# Editing a nanobody against a CoA-binding domain-containing protein

The target is a CoA-binding domain-containing protein from Elusimicrobiota.

Target sequence: MNPKEYSLIAVVGVSDDASKYGHKIFRDLINAGYPVKGVNPKGGFVLGHNLYKSLSEIERKPELVITVVPPAATVLVVEECNKLGIKTVWMQPGSQSPEALEKAGAYGIKTVTACFMVAKDVW

Starting nanobody, numbered sequentially along the chain: DVQLVESGGGVVQPGGSLRLSCVASGYTSSIVFLGWYRQAPGKEREKVAHILLERFPFYADSAKGRFTISRDESKNTVYLQMNSLRPEDTAAYYCRAVINGPIAHYWGQGTLVTVSS

Here is the predicted structure of the unmutated complex.
């Protein structure tokens, strides 16, 4: 099947704490019916999904990666996206840094810096 | 300033088809979301469909299987192909956009769709 027919989203920084943005974003994408996988280095089980420990463990390449991790971790996520050929990264406001944005630009990775939760009413 | 201009509305009989267009202009950053919403008389505005990053379509239950959203990035245009139209689809249809960077939401002025015998 064509990857565009099954476009996959990965959320890096999924939390079992329902007050955290990583949880809320993951929930909203599931409820909207998108194919979504969650990533947390500690693993876990959230909203009926097992979490992957890294993007590379996901068998299908995500077309969009959303980061909800500290800025230093986002730099590493951008590097992993480059290695995996992932071309779009959506960085939440608390997940951004000049370094992460600069590296994404150098790799030709498109960045989205809009806050997902502020745009919630558009879903 | 961002402008969204809808077109393609009109009067059609039940079972008919219409194609709505929304042309975006005046933006300085990439558009990350384009969506179609509708408001029937006396009802609240509701989402019909959207496309996120030209790759991730969404359809409300009322639209699924009948409506198709698509985006032509070269023309900065989003389309809503509406097939098998029903009287309950009668509404003003609005385009909405979200621009990359600080959140900025923009609405079009609307185009009227009337489905009647």
């Amino acid at each position: 099947m064509n990857p565009k027919e099954y476009s996959l989203i990965a959320v890096v920084g999924v939390s079992d704490d329902a007050s955290k943005y990583g949880h809320k974003i993951f929930r909203d994408l599931i409820n909207a019916g998108y194919p979504v996988k969650g990533v947390n280095p500690k693993g876990g089980f959230v909203l009926g999904h097992n979490l992957y420990k890294s993007l590379s463990e996901i068998e299908r390449k995500p077309e969009l990666v959303i980061t909800v991790v500290p800025p230093a971790a986002t730099v590493l996520v951008v590097e992993e996206c480059n290695k995996l050929g992932i071309k779009t990264v959506w960085m939440q406001p608390g997940s951004q840094s000049p370094e992460a944005l600069e590296k994404a630009g150098a790799y030709g990775i498109k960045t989205v810096t809009a806050c997902f939760m502020v745009a919630k009413d558009v879903w | 300033d961002v402008q969204l201009v809808e077109s393609g509305g009109g009067v059609v009989q039940p079972g008919g088809s219409l194609r709505l267009s929304c042309v975006a202009s005046g933006y300085t950053s990439s558009i990350v979301f384009l969506g179609w919403y509708r408001q029937a008389p006396g009802k609240e505005r509701e989402k019909v469909a959207h496309i996120l990053l030209e790759r991730f379509p969404f359809y409300a239950d009322s639209a699924k299987g009948r409506f198709t959203i698509s985006r032509d990035e070269s023309k900065n245009t989003v389309y809503l192909q509406m097939n098998s139209l029903r009287p309950e689809d009668t509404a003003a249809y609005y385009c909405r956009a979200v621009i990359n960077g600080p959140i900025a939401h923009y609405w079009g002025q609307g185009t009227l769709v009337t489905v009647s015998s």

Every structure and binding outcome here is computed rather than measured, and reflects how a structure prediction model judges the interface.

## Phe33Gln, Phe56Tyr and Pro57Asn

What do three more polar residues in CDR1 and CDR2 do? They make a better predicted binder, which becomes the baseline.

Gln33 keeps phenylalanine's packing against the target's Val122 and adds a hydrogen bond to its backbone. Tyr56 still lies against the target's Ser7, Ile9, Tyr34 and Leu64, now also meeting Tyr6 and bonding to the Ser7 backbone. Asn57 makes a backbone hydrogen bond with Tyr6, where proline only grazed Tyr34. The added bonds plausibly help, but the pose shifts too, and no single edit can take the credit.

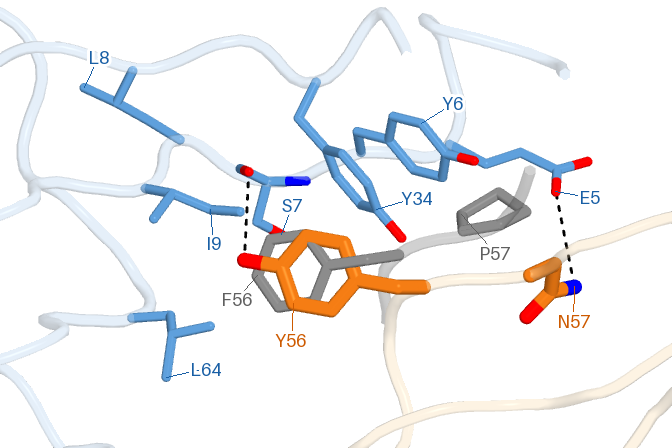
Phe56Tyr and Pro57Asn, with old side chains in gray, new ones in orange and target residues, including Tyr6, Ser7 and Tyr34, in blue. These views use one predicted model apiece and draw its polar contacts as dashes; some don't hold up in repeat predictions, and the text doesn't count them.

## Gln33Arg, Tyr56Phe and Asn100Asp

How does the design take two new charges and the loss of a hydroxyl? The modelled interface deteriorates sharply.

The pose moves, and Arg33 bonds to the backbone of the target's Trp123 instead of Val122. Phe56 loses the Ser7 hydrogen bond and slides from Tyr6, Ile9 and Tyr34 toward Glu63 and Thr88. In CDR3, Asn100 bonded to the target's Thr111 backbone and packed against Val112, whereas aspartate merely brushes Ala114. Unlike asparagine, it has no side-chain donor for a backbone carbonyl, though any of the edits could be responsible.

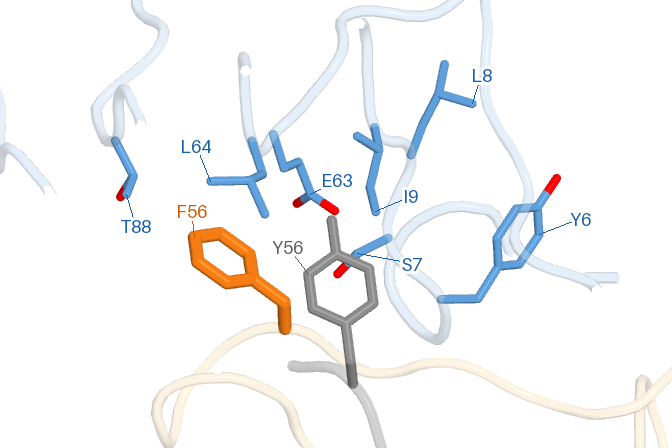
Tyr56Phe near the target's Ser7, Glu63, Leu64 and Thr88.

## Phe58Trp

Does a larger ring at position 58 in CDR2 matter? The design ranks higher, and Trp58 joins the baseline.

Phenylalanine had no consistent contact with the target, and tryptophan just reaches its Tyr6 and Trp123. The broader ring may cover the edge of the interface better, but such light contacts explain little.

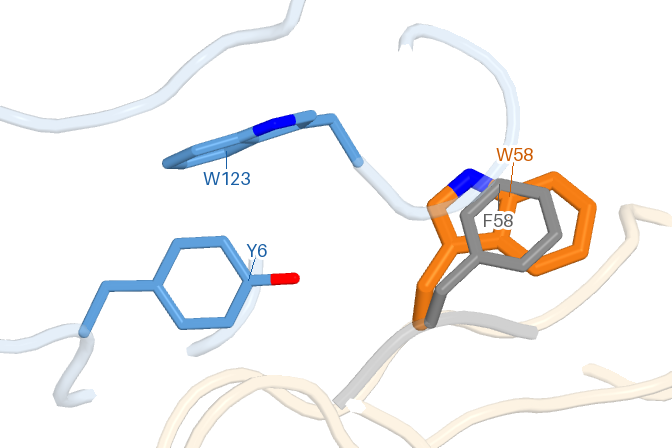
Phe58Trp with the target's Tyr6 and Trp123.

## Asn100Tyr

What happens with an aromatic residue at position 100? The result is a much poorer predicted binder.

Asparagine's link to the target's Thr111 backbone and its packing on Val112 give way to a complex that cannot be modelled with confidence. The ring may be hard to accommodate beside this strand in the present design.

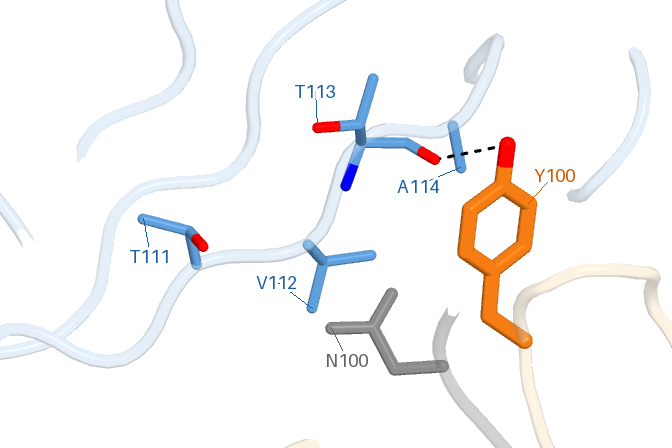
Asn100Tyr beside the target's Thr111, Val112, Thr113 and Ala114.

## Tyr56Ile

Can isoleucine stand in for the tyrosine in CDR2? The modelled interaction gets far weaker.

Tyr56 spans the target's Tyr6, Ile9, Tyr34 and Leu64 while bonding to the Ser7 backbone. With isoleucine, no reliable pose emerges. A shorter, branched side chain offers neither a flat face nor a hydroxyl, suggesting that hydrophobicity alone is not enough here.

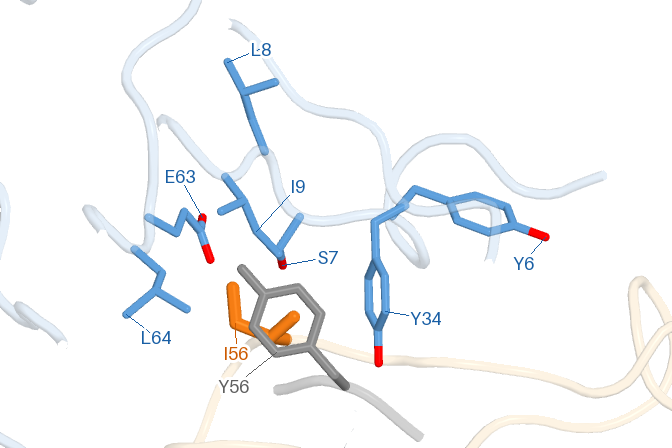
Tyr56Ile among the target's Tyr6, Ser7, Ile9, Tyr34 and Leu64.

## Pro102Arg

What if the proline in CDR3 becomes arginine? The design ranks far lower.

Neither residue holds a contact with the target. Elsewhere, the binder's Leu53, Arg55 and Lys64 lose their packing against the target's Thr88, Glu63 and Met1, respectively, while other contacts form. Proline restricts the backbone, so it may hold the loop in a useful shape, but the contacts do not establish that.

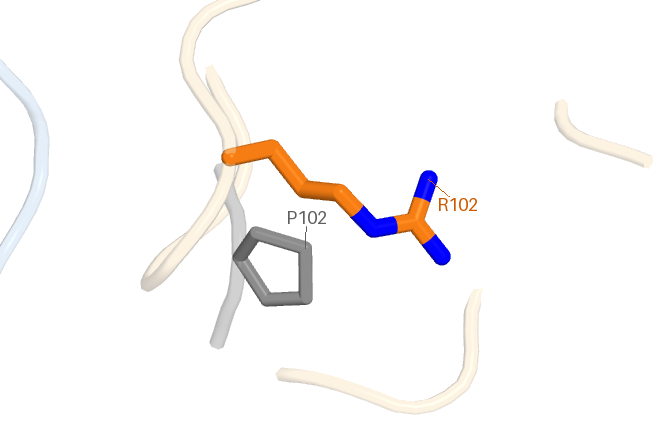
Pro102Arg, with no target residue near enough to draw.

## Asn100Tyr, Pro102Arg and His105Arg

How do these three CDR3 edits fare together? Predicted binding is much weaker.

The baseline has Asn100 bonded to the target's Thr111, Pro102 clear of the target and His105 grazing its Asp121. The variant has no trustworthy pose to compare. Since the first two edits each did badly alone, this trial says little about Arg105.

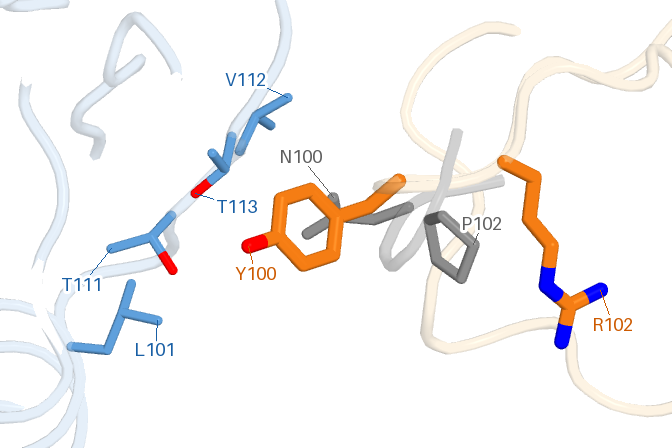
Asn100Tyr and Pro102Arg laid onto the earlier design's pose, near the target's Leu101, Thr111, Val112 and Thr113.

## His105Arg

What does arginine at position 105 do alone? The modelled interface improves, and this edit is carried forward.

Where histidine hardly reached the target's Asp121, arginine forms a salt bridge with it and a hydrogen bond to the Val118 backbone. Its length and dependable positive charge appear well suited to this acidic spot on the target's last helix. A helpful edit can evidently be hidden by its companions, as in the previous trial.

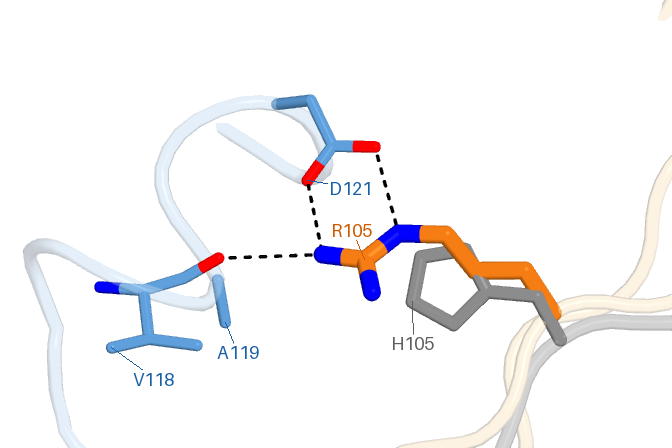
His105Arg with the target's Val118, Ala119 and Asp121.

## Leu53Thr, Asn100Val and Arg105Met

What comes of changing position 53 in CDR2 along with two CDR3 residues? The design falls far below the baseline.

No dependable pose is found. Threonine shortens the side chain that packed against the target's Leu64, valine removes the amide beside Thr111, and methionine cannot form a salt bridge with Asp121. Each is a plausible cost, and this trial cannot separate them.

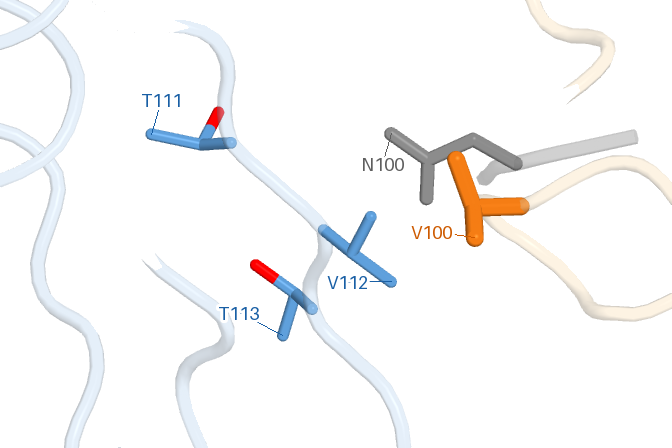
Asn100Val laid onto the earlier design's pose, beside the target's Thr111, Val112 and Thr113.

## Ser30Gly, Val32Ile and Asn100Tyr

How does Tyr100 fare alongside two CDR1 edits? This combination is a poorer predicted binder than the baseline.

Gly30 gives up serine's faint touch on the target's Thr111, while Ile32 extends valine's packing from Val112 to Trp90 and Val122. Tyr100 keeps both the Thr111 backbone bond and the Val112 contact, so tyrosine can fit in some settings. However, the binder's Lys47 loses its bond to the target's Asp121 backbone, and His50 lets go of Val122 and Trp123. Those losses may outweigh the extra packing.

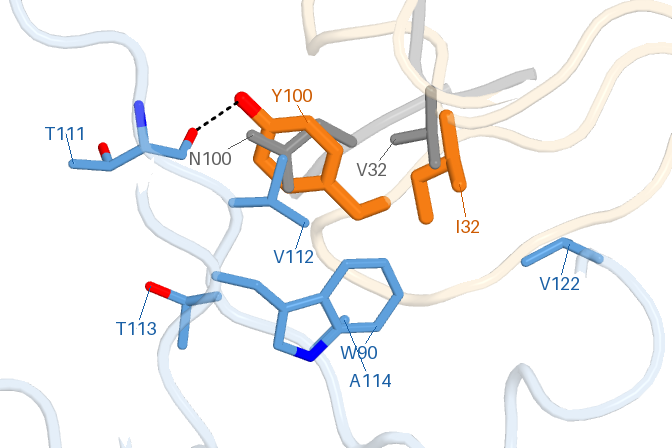
Asn100Tyr and Val32Ile with the target's Trp90, Thr111, Val112 and Val122.

## Ile103Gln

What does a polar side chain do at position 103 in CDR3? The modelled interaction gets weaker.

Isoleucine rested against the target's Ala114, but glutamine finds no lasting partner. The pose shifts, and although new contacts appear, the binder's Gln33 and His50 both lose their bonds to the target's Val122 backbone. A small nonpolar contact may help keep the nanobody seated.

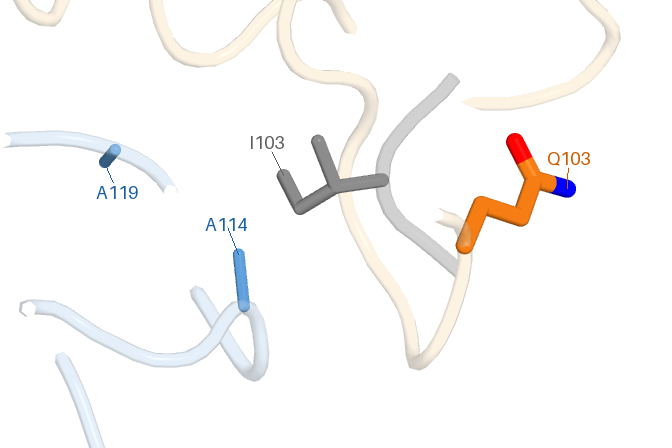
Ile103Gln near the target's Ala114 and Ala119.

## Ile103Leu

And leucine at the same position? The design ranks about level with the baseline, which keeps Ile103.

Leucine retains the target's Ala114 and also reaches Trp90. Meanwhile, the binder's Val32 comes off the target's Val112, and Arg105 loses its bond to the Val118 backbone. Gains and losses may cancel. Taken with the glutamine result, this suggests that nonpolar character matters more here than exact branching.

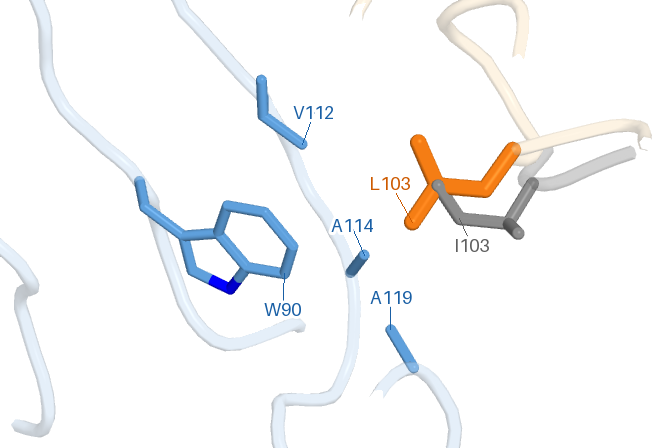
Ile103Leu with the target's Trp90, Val112, Ala114 and Ala119.

## Ile99Thr

Does swapping isoleucine for threonine at position 99 in CDR3 make a difference? The modelled interface deteriorates substantially.

Neither side chain engages the target consistently. The binder's Tyr56 loses its bond to the target's Ser7, and Arg55 stops packing against Glu63, although new bonds form to Thr88 and Thr113. Ile99 may support the nanobody's own loop structure, since no direct contact accounts for the drop.

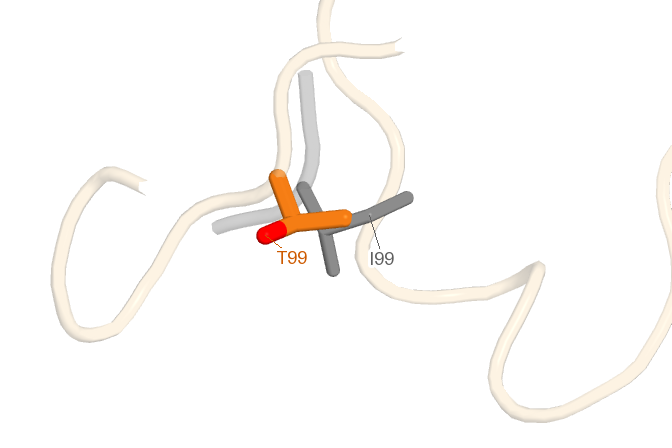
Ile99Thr, with no target residue within drawing range.

## Asn57Leu, Asn100Tyr and Arg105Phe

What if three polar residues in CDR2 and CDR3 become more hydrophobic? The design ranks much lower.

These positions bonded to the target's Tyr6, Thr111 and Val118, respectively, and the variant's placement is too uncertain to say what survives. Leucine could in principle keep a bond made through its backbone, but phenylalanine cannot replace arginine's salt bridge with Asp121. Tyr100 was also costly alone, so the effect of the other edits remains unclear.

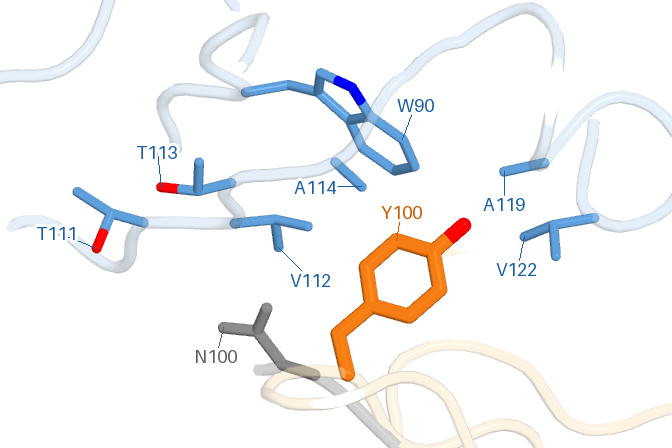
Asn100Tyr with nearby target residues, including Trp90, Thr111 and Val112.

## Asn100Leu

How does leucine, close to asparagine in size, do at position 100? It gives a far poorer predicted binder.

Leu100 packs against the target's Trp90, abandoning Val112 and the Thr111 backbone bond. The binder's Val32 and Ile103 also lose their contacts with Val112 and Ala114. Similar size seems insufficient: asparagine's compact, neutral amide probably ties CDR3 to this strand while letting its neighbors stay in place.

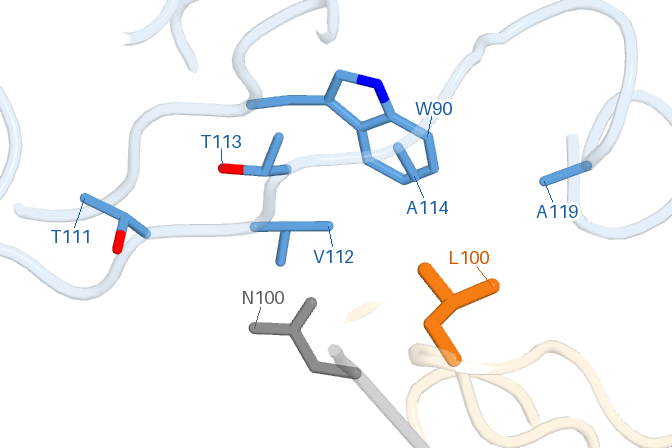
Asn100Leu near the target's Trp90, Thr111, Val112 and Ala114.

## Tyr56Ser

Is a hydroxyl without a ring enough at position 56? The modelled interaction gets much weaker.

Serine only skims the target's Tyr6, Ser7 and Tyr34, losing tyrosine's hydrogen bond and its packing on Ile9 and Leu64. Next door, the binder's Arg55 loses its salt bridge with the target's Glu63. Together with the isoleucine result, this suggests that the ring both covers the patch and carries the hydroxyl within reach of the backbone.

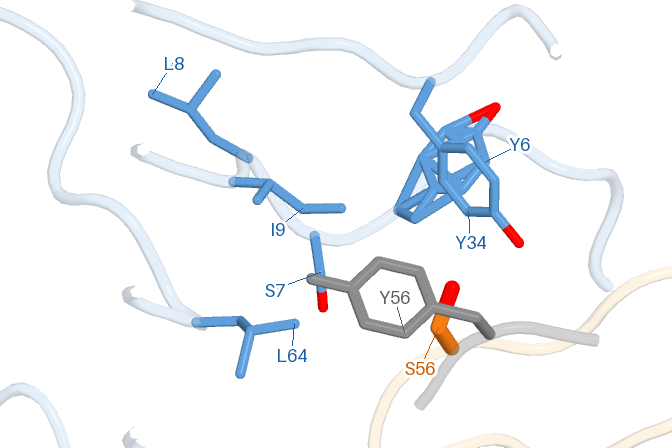
Tyr56Ser among the target's Tyr6, Ser7, Ile9, Tyr34 and Leu64.

## What this target wants from a binder

The best design carries Phe33Gln, Phe56Tyr, Pro57Asn, Phe58Trp and His105Arg. It is a far better predicted binder than the starting nanobody, and its interface is modelled with confidence.

Final sequence: DVQLVESGGGVVQPGGSLRLSCVASGYTSSIVQLGWYRQAPGKEREKVAHILLERYNWYADSAKGRFTISRDESKNTVYLQMNSLRPEDTAAYYCRAVINGPIARYWGQGTLVTVSS

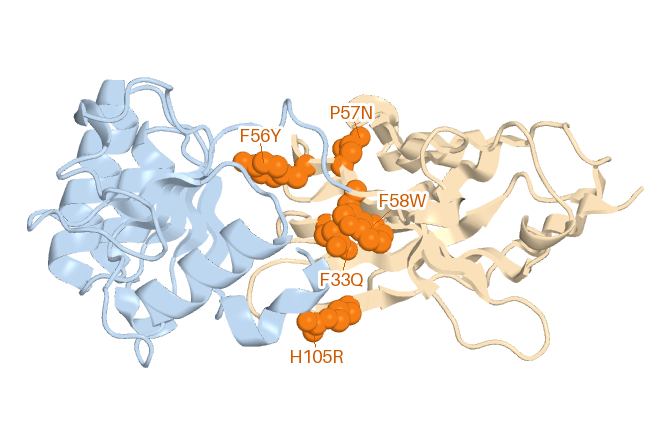
The whole final complex, with the target in pale blue, the binder in pale orange and side chains that differ from the start as orange spheres.

The predictions favor tyrosine at binder position 56, covering the target's Tyr6, Ile9, Tyr34 and Leu64 and bonding to the Ser7 backbone. Around it, they favor tryptophan at 58 and retain Asn57 bonded to Tyr6, Leu53 against Leu64 and Arg55 paired with Glu63, though those last three were never changed alone.

At the target's C-terminal end, the favored design combines positive charge, backbone hydrogen bonds and nonpolar packing. The binder's Arg96 and Arg105 pair with Asp121, Lys47 bonds to that residue's backbone, Gln33 and His50 bond to the Val122 backbone, and Leu52 and Val98 pack against Val122. Along the target's strand from Thr111 to Ala114, the predictions prefer asparagine at binder position 100 and isoleucine or leucine at 103, with Val32 resting on Val112.

They disfavor small or branched replacements for the binder's Tyr56, tyrosine or leucine at 100, and glutamine at 103. They also argue for keeping Ile99 and Pro102, whose replacements rank far lower even though neither position makes steady contact with the target.